# Helical minibinder variants against a bacterial cupin

The starting design was an 86-residue minibinder that rested its second and third helices against a bacterial cupin type-2 domain-containing protein.

Starting design: QTGEEILRDFLRRLAASEEHQPYYQQYHHHVGAYIRIAAETDEREREESKARLLDAIRHLQRKMASDGFNSWLAREFFEVLARLLQ

Target: MLTRTLSDCEEFVAGDHTVLRELLHPDKQAAKVGYSLAHGKLAAGRRSKWHVLKSSEVYYFIAGEGTFAIDGERCSVTAGSMVYVPPGAKQSLENTGTGDVEFLCLVDPAWRMEDESILE

Predicted complex (target, then binder):
């Protein structure tokens, strides 16, 4: 059985300035999946840097309020919101609330540095 | 001292330095991948995972060079990691 608890995962600041804890990556765990899964948070008053992934990405929001931007489109996000980011799309998340915005990220194929471009 | 213990010590030292913050996600990834490789009993899977890790290391080194970033601690980390991977 493969299980990981969020509190046991090391926290780090990602290239887009979100704060991440990685739950599953096929390079690190013996799981036969093509995707990676991470927990992320973004503090009040902060915005993730604009970036592009070659992979597709799905955000599922757990807490907080924010604005998600994909290319020229924007939407509000709250707990329970899902955002699909197509491969190659420019993306940014802004925290518009008073507490942390928390989310899960599913990246397929699994996240790798060479597949990410930071635009700022 | 195991390879894992050695590399986790590097992670602590790298995390303590502000100049390494832009690369920390990758250092952390490299260590996690090594730990998986060291525990893998299937030779084909181990070699495939090793090949992917070596490619990720080369990519990070190219990015560091492009950024003009030079650090003796990072050089030591890569030298030790390379030796542990053989």
């Amino acid at each position: 059985m493969l299980t990981r608890t969020l509190s046991d995962c090391e926290e780090f600041v990602a290239g887009d300035h979100t704060v991440l804890r990685e739950l599953l990556h096929p390079d690190k765990q013996a799981a036969k999946v093509g995707y990676s899964l991470a927990h992320g948070k973004l503090a009040a008053g902060r915005r993730s840097k604009w970036h592009v992934l070659k992979s597709s990405e799905v955000y599922y929001f757990i807490a907080g309020e924010g604005t998600f931007a994909i290319d020229g489109e924007r939407c509000s996000v709250t707990a329970g919101s899902m955002v699909y980011v197509p491969p190659g799309a420019k993306q940014s998340l802004e925290n518009t609330g008073t507490g942390d915005v928390e989310f899960l990220c599913l990246v397929d194929p699994a996240w790798r540095m060479e597949d990410e471009s930071i635009l700022e | 001292q195991t390879g894992e213990e050695i590399l986790r010590d590097f992670l602590r030292r790298l995390a303590a330095s502000e100049e390494h913050q832009p690369y920390y996600q990758q250092y952390h990834h490299h260590v996690g991948a090594y730990i998986r490789i060291a525990a893998e009993t299937d030779e084909r899977e181990r070699e495939e995972s090793k090949a992917r890790l070596l490619d990720a290391i080369r990519h990070l080194q190219r990015k560091m060079a492009s950024d003009g970033f030079n650090s003796w601690l990072a050089r030591e980390f890569f030298e030790v990691l390379a030796r542990l991977l053989q």

Helix 2 supplied most of the interface, running from the target's Glu10 and the strand around Phe12 to its loop spanning His25 to Ala30. Helix 3 reached the target's Asp27 and a helical patch at Met113 and Glu114.

Nothing here was measured: the structures were predicted, and each effect on binding was estimated from those models. Each trial modified the baseline, meaning the best design up to that point.

## Trial 1: Q25V and R36Y

Both mutations lay in binder helix 2. Gln25 had rested against the target's Phe12, Ala14 and Trp111. Arg36 had lain along the target loop from Asp27 to Ala30, hydrogen bonding to the backbone of Pro26 and Gln29.

The pair was predicted to be severely damaging. No reliable bound arrangement emerged, so the new contacts were unknown. Tyrosine probably could not reproduce arginine's backbone hydrogen bonds, although either mutation could have been responsible.

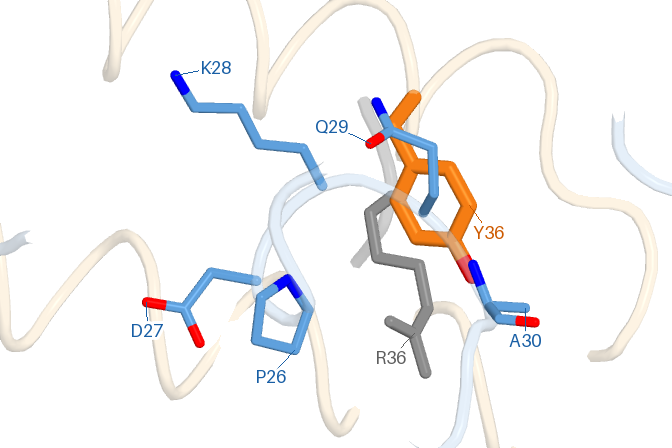
R36Y beside target residues Pro26 to Ala30, with the old side chain in gray, the new one in orange and the target in blue. Dashes in these pictures mark polar contacts in a single prediction; a bond that most other predictions lack is treated as absent in the text.

## Trial 2: Q25E and H29F

Binder Gln25, next to the target's Phe12 and Trp111, was changed together with His29, one helical turn away. The histidine had touched the target's His25, Asp27 and Lys28 and hydrogen bonded to Asp27.

This combination was expected to hurt binding badly, and the binder could not be placed with confidence. Glutamate may have been costly beside aromatic rings, and phenylalanine had no polar group to offer Asp27.

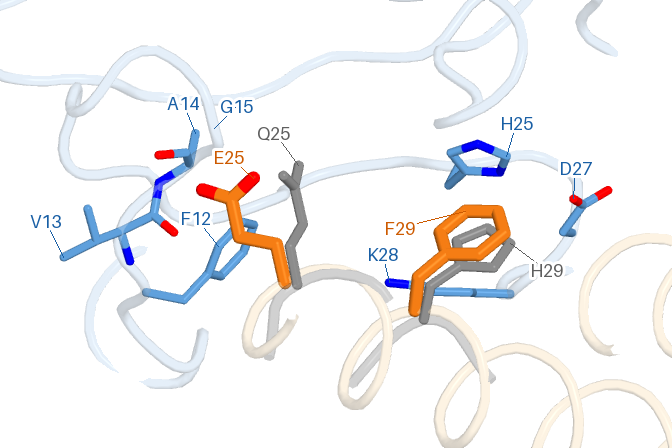
Q25E and H29F laid onto the baseline pose, near target Phe12, Ala14, His25, Asp27 and Lys28.

## Trial 3: Q25L

The only change was leucine for binder Gln25, which had contacted the target's Phe12, Ala14 and Trp111.

It was predicted to be damaging, and the starting design remained the baseline. The variant's placement was too uncertain to explain why, but largely nonpolar neighbours were apparently no guarantee that a nonpolar side chain would fit.

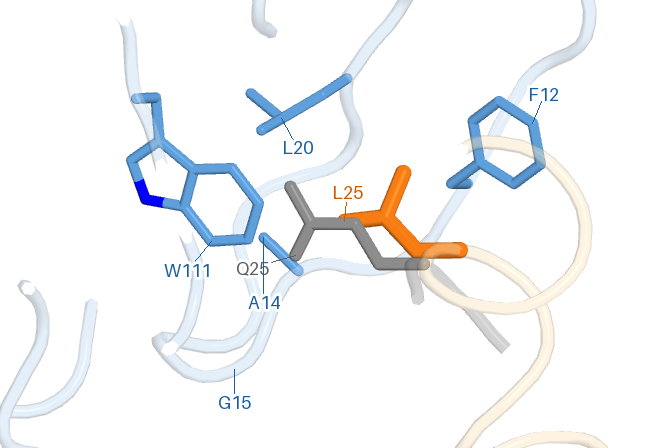
Q25L among target Phe12, Ala14, Gly15, Leu20 and Trp111.

## Trial 4: Q26W and H59F

Gln26 in binder helix 2 and His59 in helix 3 had both leaned on the target's Met113, with His59 also reaching Glu114.

Together the mutations were expected to help, and both entered the baseline. Trp26 contacted the target's Trp111 as well as Met113, Phe59 sat against Glu114, and binder His28 gained a hydrogen bond to target Lys28. Broader nonpolar coverage of this patch was a plausible cause, though neither mutation was tested alone.

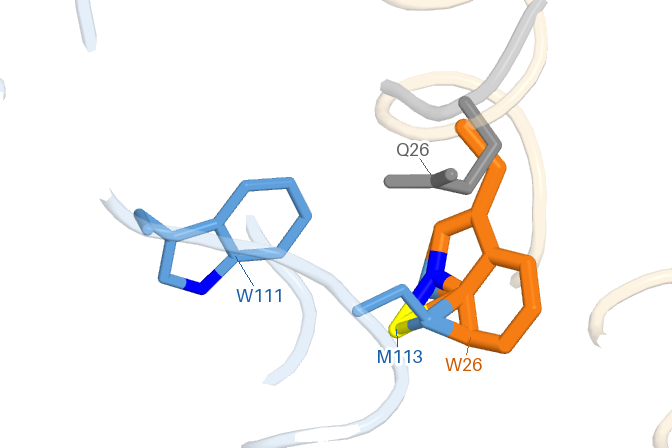
Q26W next to target Trp111 and Met113.

## Trial 5: H29R

Arginine replaced binder His29, which had nestled against the target's His25 and Lys28 while hydrogen bonding to Asp27.

The mutation was predicted to be highly damaging, and it left no dependable model of the complex. A positive charge might seem a natural partner for Asp27, but arginine's length and shape perhaps did not suit a site occupied by a compact ring.

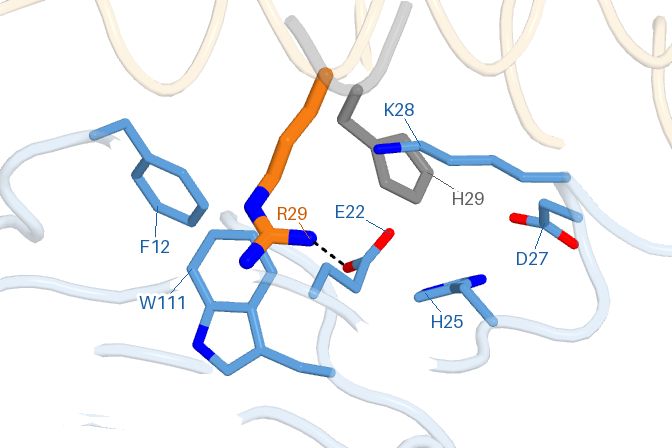
H29R with target Phe12, Glu22, His25, Asp27, Lys28 and Trp111.

## Trial 6: H30M and D55R

Neither His30 in binder helix 2 nor Asp55 in helix 3 had made lasting contact with the target.

Changing both was predicted to be advantageous, and the pair was carried forward. The new residues also stayed off the target, and binder His28 lost its hydrogen bond to target Lys28, so the contacts did not explain the gain. An effect on the binder's own helices or overall charge was possible.

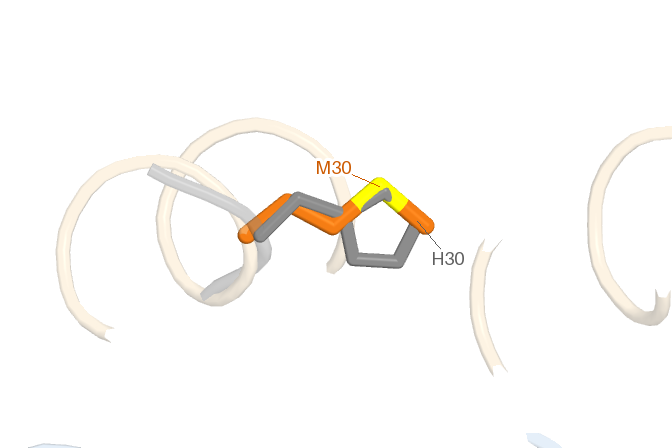
H30M, with no target residue near enough to be drawn.

## Trial 7: Q21M and Q25L

In binder helix 2, Gln21 had only grazed the target's Val13, Ala14 and His17, while Gln25 had sat against Phe12, Ala14 and Trp111.

These mutations were expected to hurt. Met21 found no consistent partner, and Leu25 retained only Phe12. A salt bridge between binder Arg8 and target Glu10 disappeared, while binder His29 gained a hydrogen bond to target Lys28. Since Q25L had been unfavorable alone, its reduced packing probably contributed here.

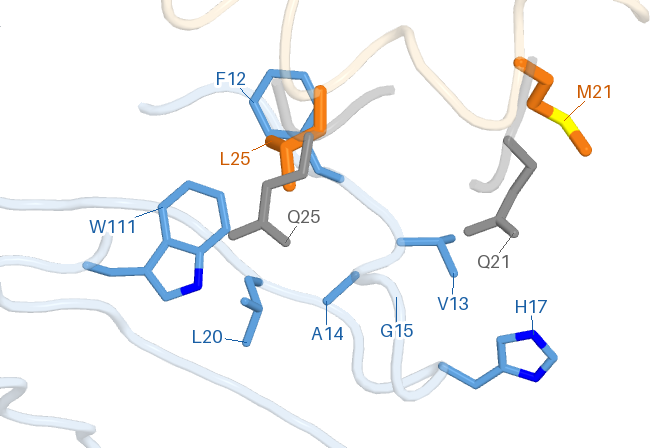
Q21M and Q25L near target Phe12, Val13, Ala14, His17 and Trp111.

## Trial 8: R36V

Valine took the place of binder Arg36, which had hydrogen bonded to the target backbone at Pro26 and Gln29 and stretched along Lys28 to Ala30.

This single change was predicted to be very damaging. Val36 reached only Lys28. The losses spread: binder Tyr24 left target Phe12, binder Trp26 left target Trp111, and binder Arg8 lost its salt bridge to Glu10. The long, hydrogen-bonding arginine therefore seemed to anchor the whole helix against the target.

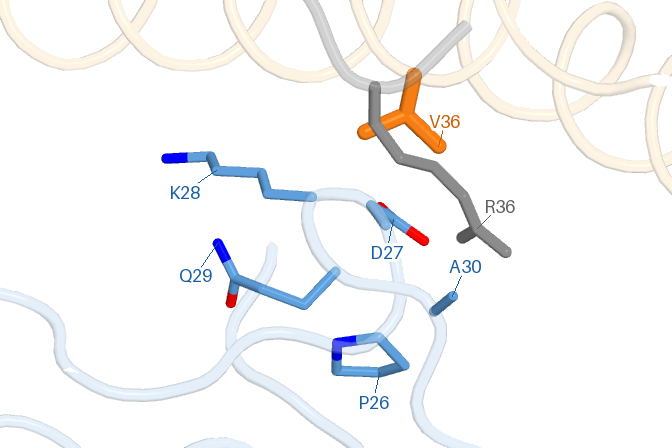
R36V facing the target loop from Pro26 to Ala30.

## Trial 9: Q25R and H29F

Binder Gln25 had touched the target's Phe12, Ala14 and Trp111. Binder His29 had met the target loop at His25, Asp27 and Lys28, with a hydrogen bond to Asp27.

The double mutation was expected to hurt, even though contacts were added. Arg25 reached the target's Leu20 and formed a salt bridge with Glu22, while Phe29 extended to Trp111 and Met113. Losing the Asp27 hydrogen bond, or partly burying arginine's charge, may have outweighed the extra packing.

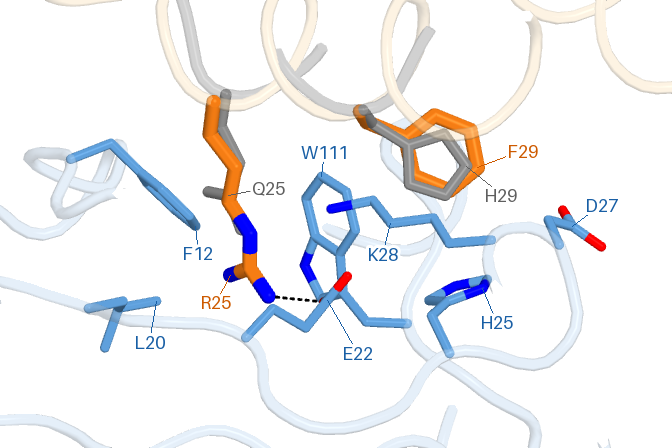
Q25R and H29F amid target Phe12, Leu20, Glu22, His25, Asp27 and Trp111.

## Trial 10: L11H and Q25F

Leu11 in binder helix 1 had just brushed the target's Glu10, and Gln25 had occupied its site beside Phe12, Ala14 and Trp111.

The mutations were predicted to be strongly damaging. His11 remained marginal, and Phe25 kept the aromatic neighbours but lost Ala14. Binder His29 left target Asp27 and hydrogen bonded to Lys28 instead. At target Glu10, binder Tyr24 gained packing and a hydrogen bond as Arg8 lost its salt bridge. The bulky ring may have displaced helix 2, although an effect of His11 on the fold could not be excluded.

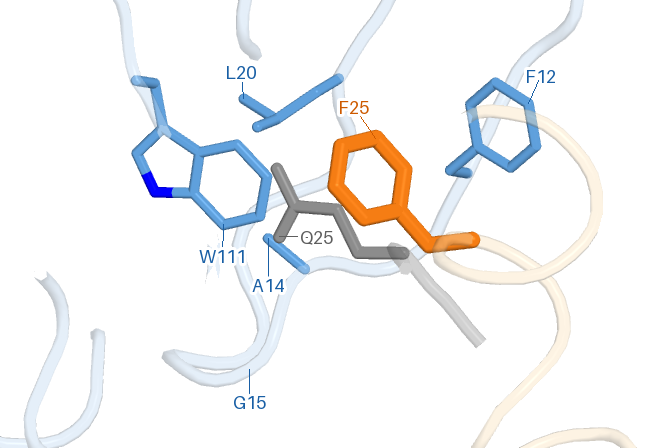
Q25F beside target Phe12, Ala14, Gly15, Leu20 and Trp111.

## Trial 11: L60A

Leu60 in binder helix 3, by now in only glancing contact with the target's Met113, was shortened to alanine.

This was expected to help greatly, and the variant became the baseline. Ala60 still only skimmed Met113, while target Glu10 exchanged its salt bridge with binder Arg8 for a hydrogen bond from Tyr24. That exchange had also occurred in trial 10, so it hardly explained the gain. The smaller side chain may instead have let the helices settle more comfortably on the target.

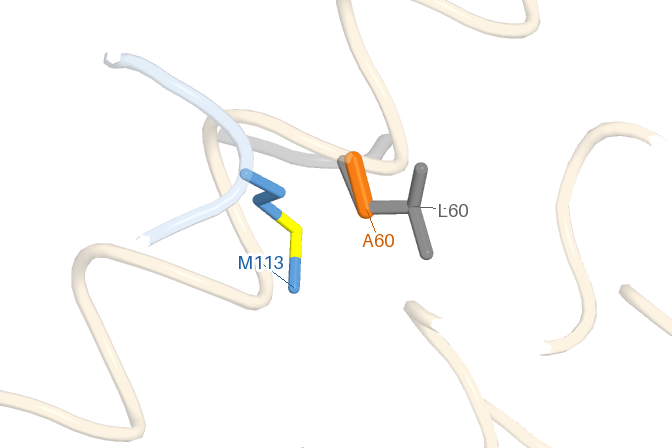
L60A near target Met113.

## Trial 12: W26Y and I57M

In this baseline, binder Trp26 rested on the target's Met113, and Ile57 in helix 3 had no persistent target contact.

The pair was predicted to be tolerated but offered no clear benefit and was not kept. Tyr26 held the Met113 contact, and Met57 stayed off the target. A smaller aromatic ring appeared sufficient at position 26.

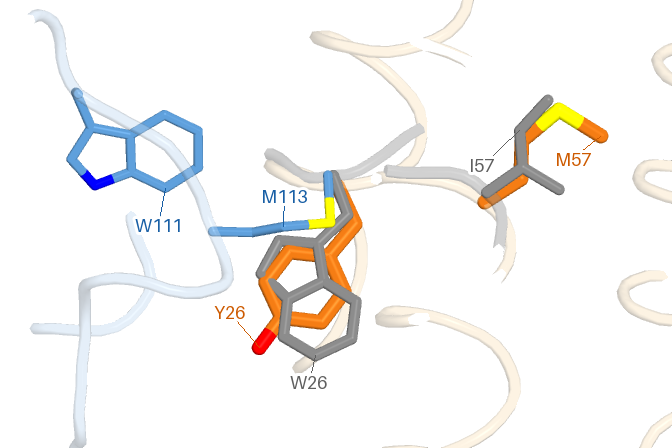
W26Y and I57M with target Trp111 and Met113.

## Trial 13: A60E

Glutamate was substituted for binder Ala60, which had lightly touched the target's Met113.

It was expected to hurt substantially. Glu60 made no stable target contact, and binder Tyr24 lost its hydrogen bond to target Glu10. With both leucine and glutamate well behind alanine, limited room was the simplest interpretation, with charge a possible further cost.

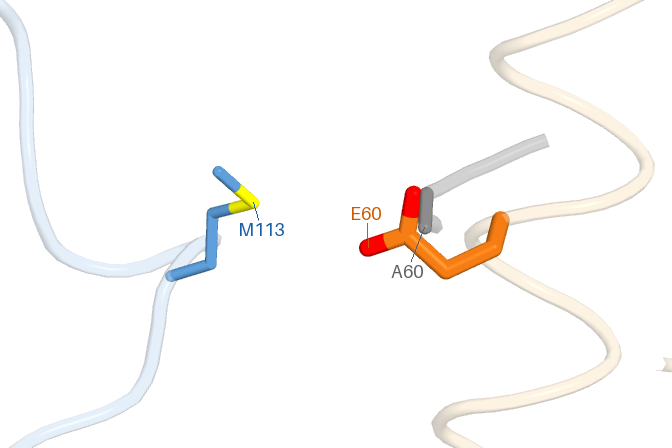
A60E alongside target Met113.

## Trial 14: R52K

Arg52 in binder helix 3 had formed a salt bridge with the target's Asp27 while lying near the like-charged target Arg112.

Lysine was predicted to be tolerated, with essentially no change, so the baseline kept arginine. Lys52 lay against Asp27 and preserved the salt bridge, suggesting that either positive side chain could serve.

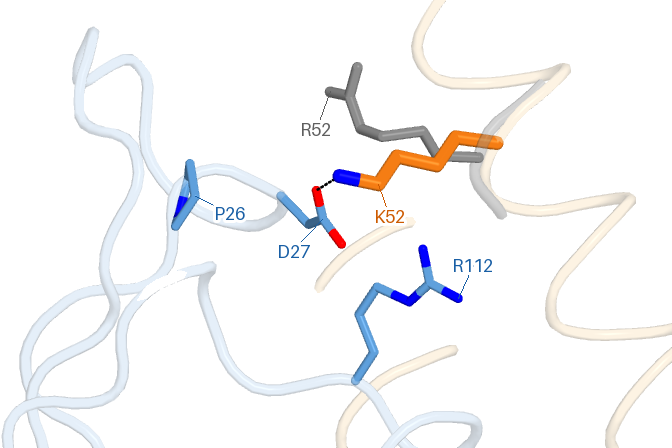
R52K near target Pro26, Asp27 and Arg112.

## Trial 15: A33R and R52E

Ala33 in binder helix 2 had scarcely reached the target's Asp27 and Lys28, whereas binder Arg52 had been paired with Asp27.

The combination was expected neither to help nor to hurt, and it was not adopted. Glu52 disengaged from the target, while Arg33 lay against Asp27 and Lys28. Binder His29 shifted its hydrogen bond from Asp27 to Lys28, Arg36 lost its bond to target Pro26, and Met30 reached target Met113. The new contacts may have offset the losses, or the salt bridge may have mattered little.

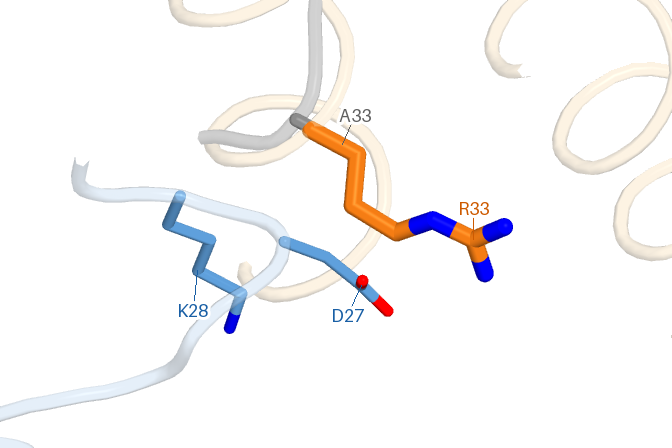
A33R beside target Asp27 and Lys28.

## Trial 16: R52D and F59R

Both mutations fell in binder helix 3, where Arg52 had formed its salt bridge to target Asp27 and Phe59 had covered the target's Met113 and Glu114.

They were predicted to be severely damaging and were discarded. Asp52 had no regular partner, and Arg59 formed a salt bridge with Glu114 but left Met113. Binder Tyr24 and His28 also lost interactions with target Glu10, and Gln25 lost Ala14. An acidic residue at 52 had been tolerated in trial 15, which cast suspicion on F59R, but that variant had glutamate and possible compensation from Arg33.

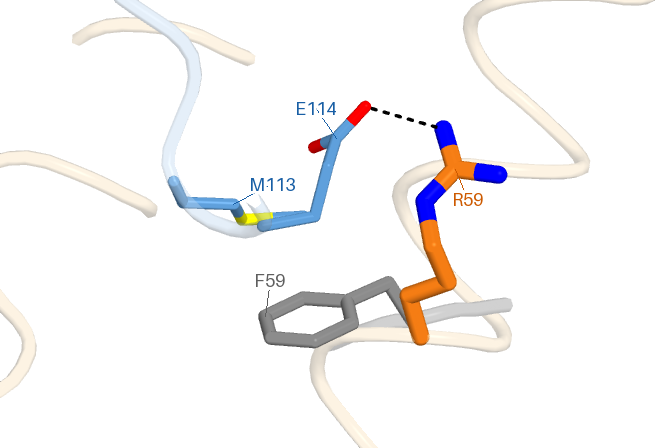
F59R next to target Met113 and Glu114.

## The best design

The best design came from trial 11. It carried Q26W, H30M, D55R, H59F and L60A, and was predicted to bind far better than the start, with a confidently modelled interface.

Final design: QTGEEILRDFLRRLAASEEHQPYYQWYHHMVGAYIRIAAETDEREREESKARLLRAIRFAQRKMASDGFNSWLAREFFEVLARLLQ

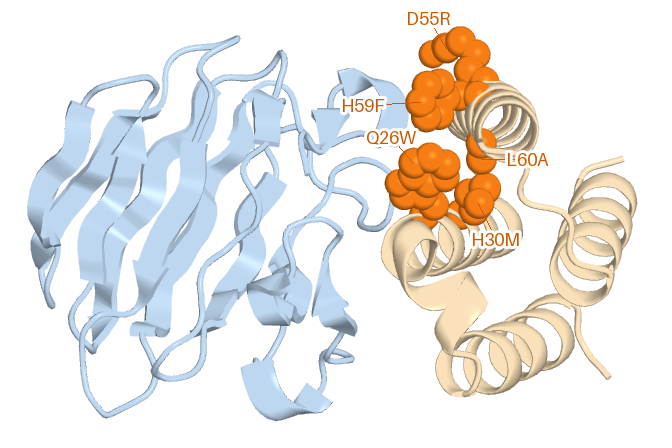
The final complex, with the target in pale blue, the binder in pale orange and side chains that differ from the start as orange spheres.

## What this target wants from a binder

The predictions favored polar side chains at the main contacts of binder helix 2. Arg36 hydrogen bonded to the target's loop backbone, His29 to Asp27, and Tyr24 and His28 to Glu10, although the last two binder positions were never varied. Gln25 fitted against the target's Phe12, Ala14 and Trp111. Every variant that replaced binder Gln25, His29 or Arg36 fared worse, even one that added contacts.

Around the target's Met113, the predictions favored nonpolar cover: tryptophan or tyrosine at binder position 26, phenylalanine at 59, and a small alanine at 60, with the unvaried Ala56 also in contact. Position 52 accepted arginine or lysine. Binder Met30 and Arg55 were favorable as a pair, for reasons the contacts did not reveal.

The changes predicted to be worth avoiding were a larger side chain at 60, a short nonpolar one at 36, and arginine at 29. Neither variant that introduced a new salt bridge, to target Glu22 or Glu114, was predicted to improve binding.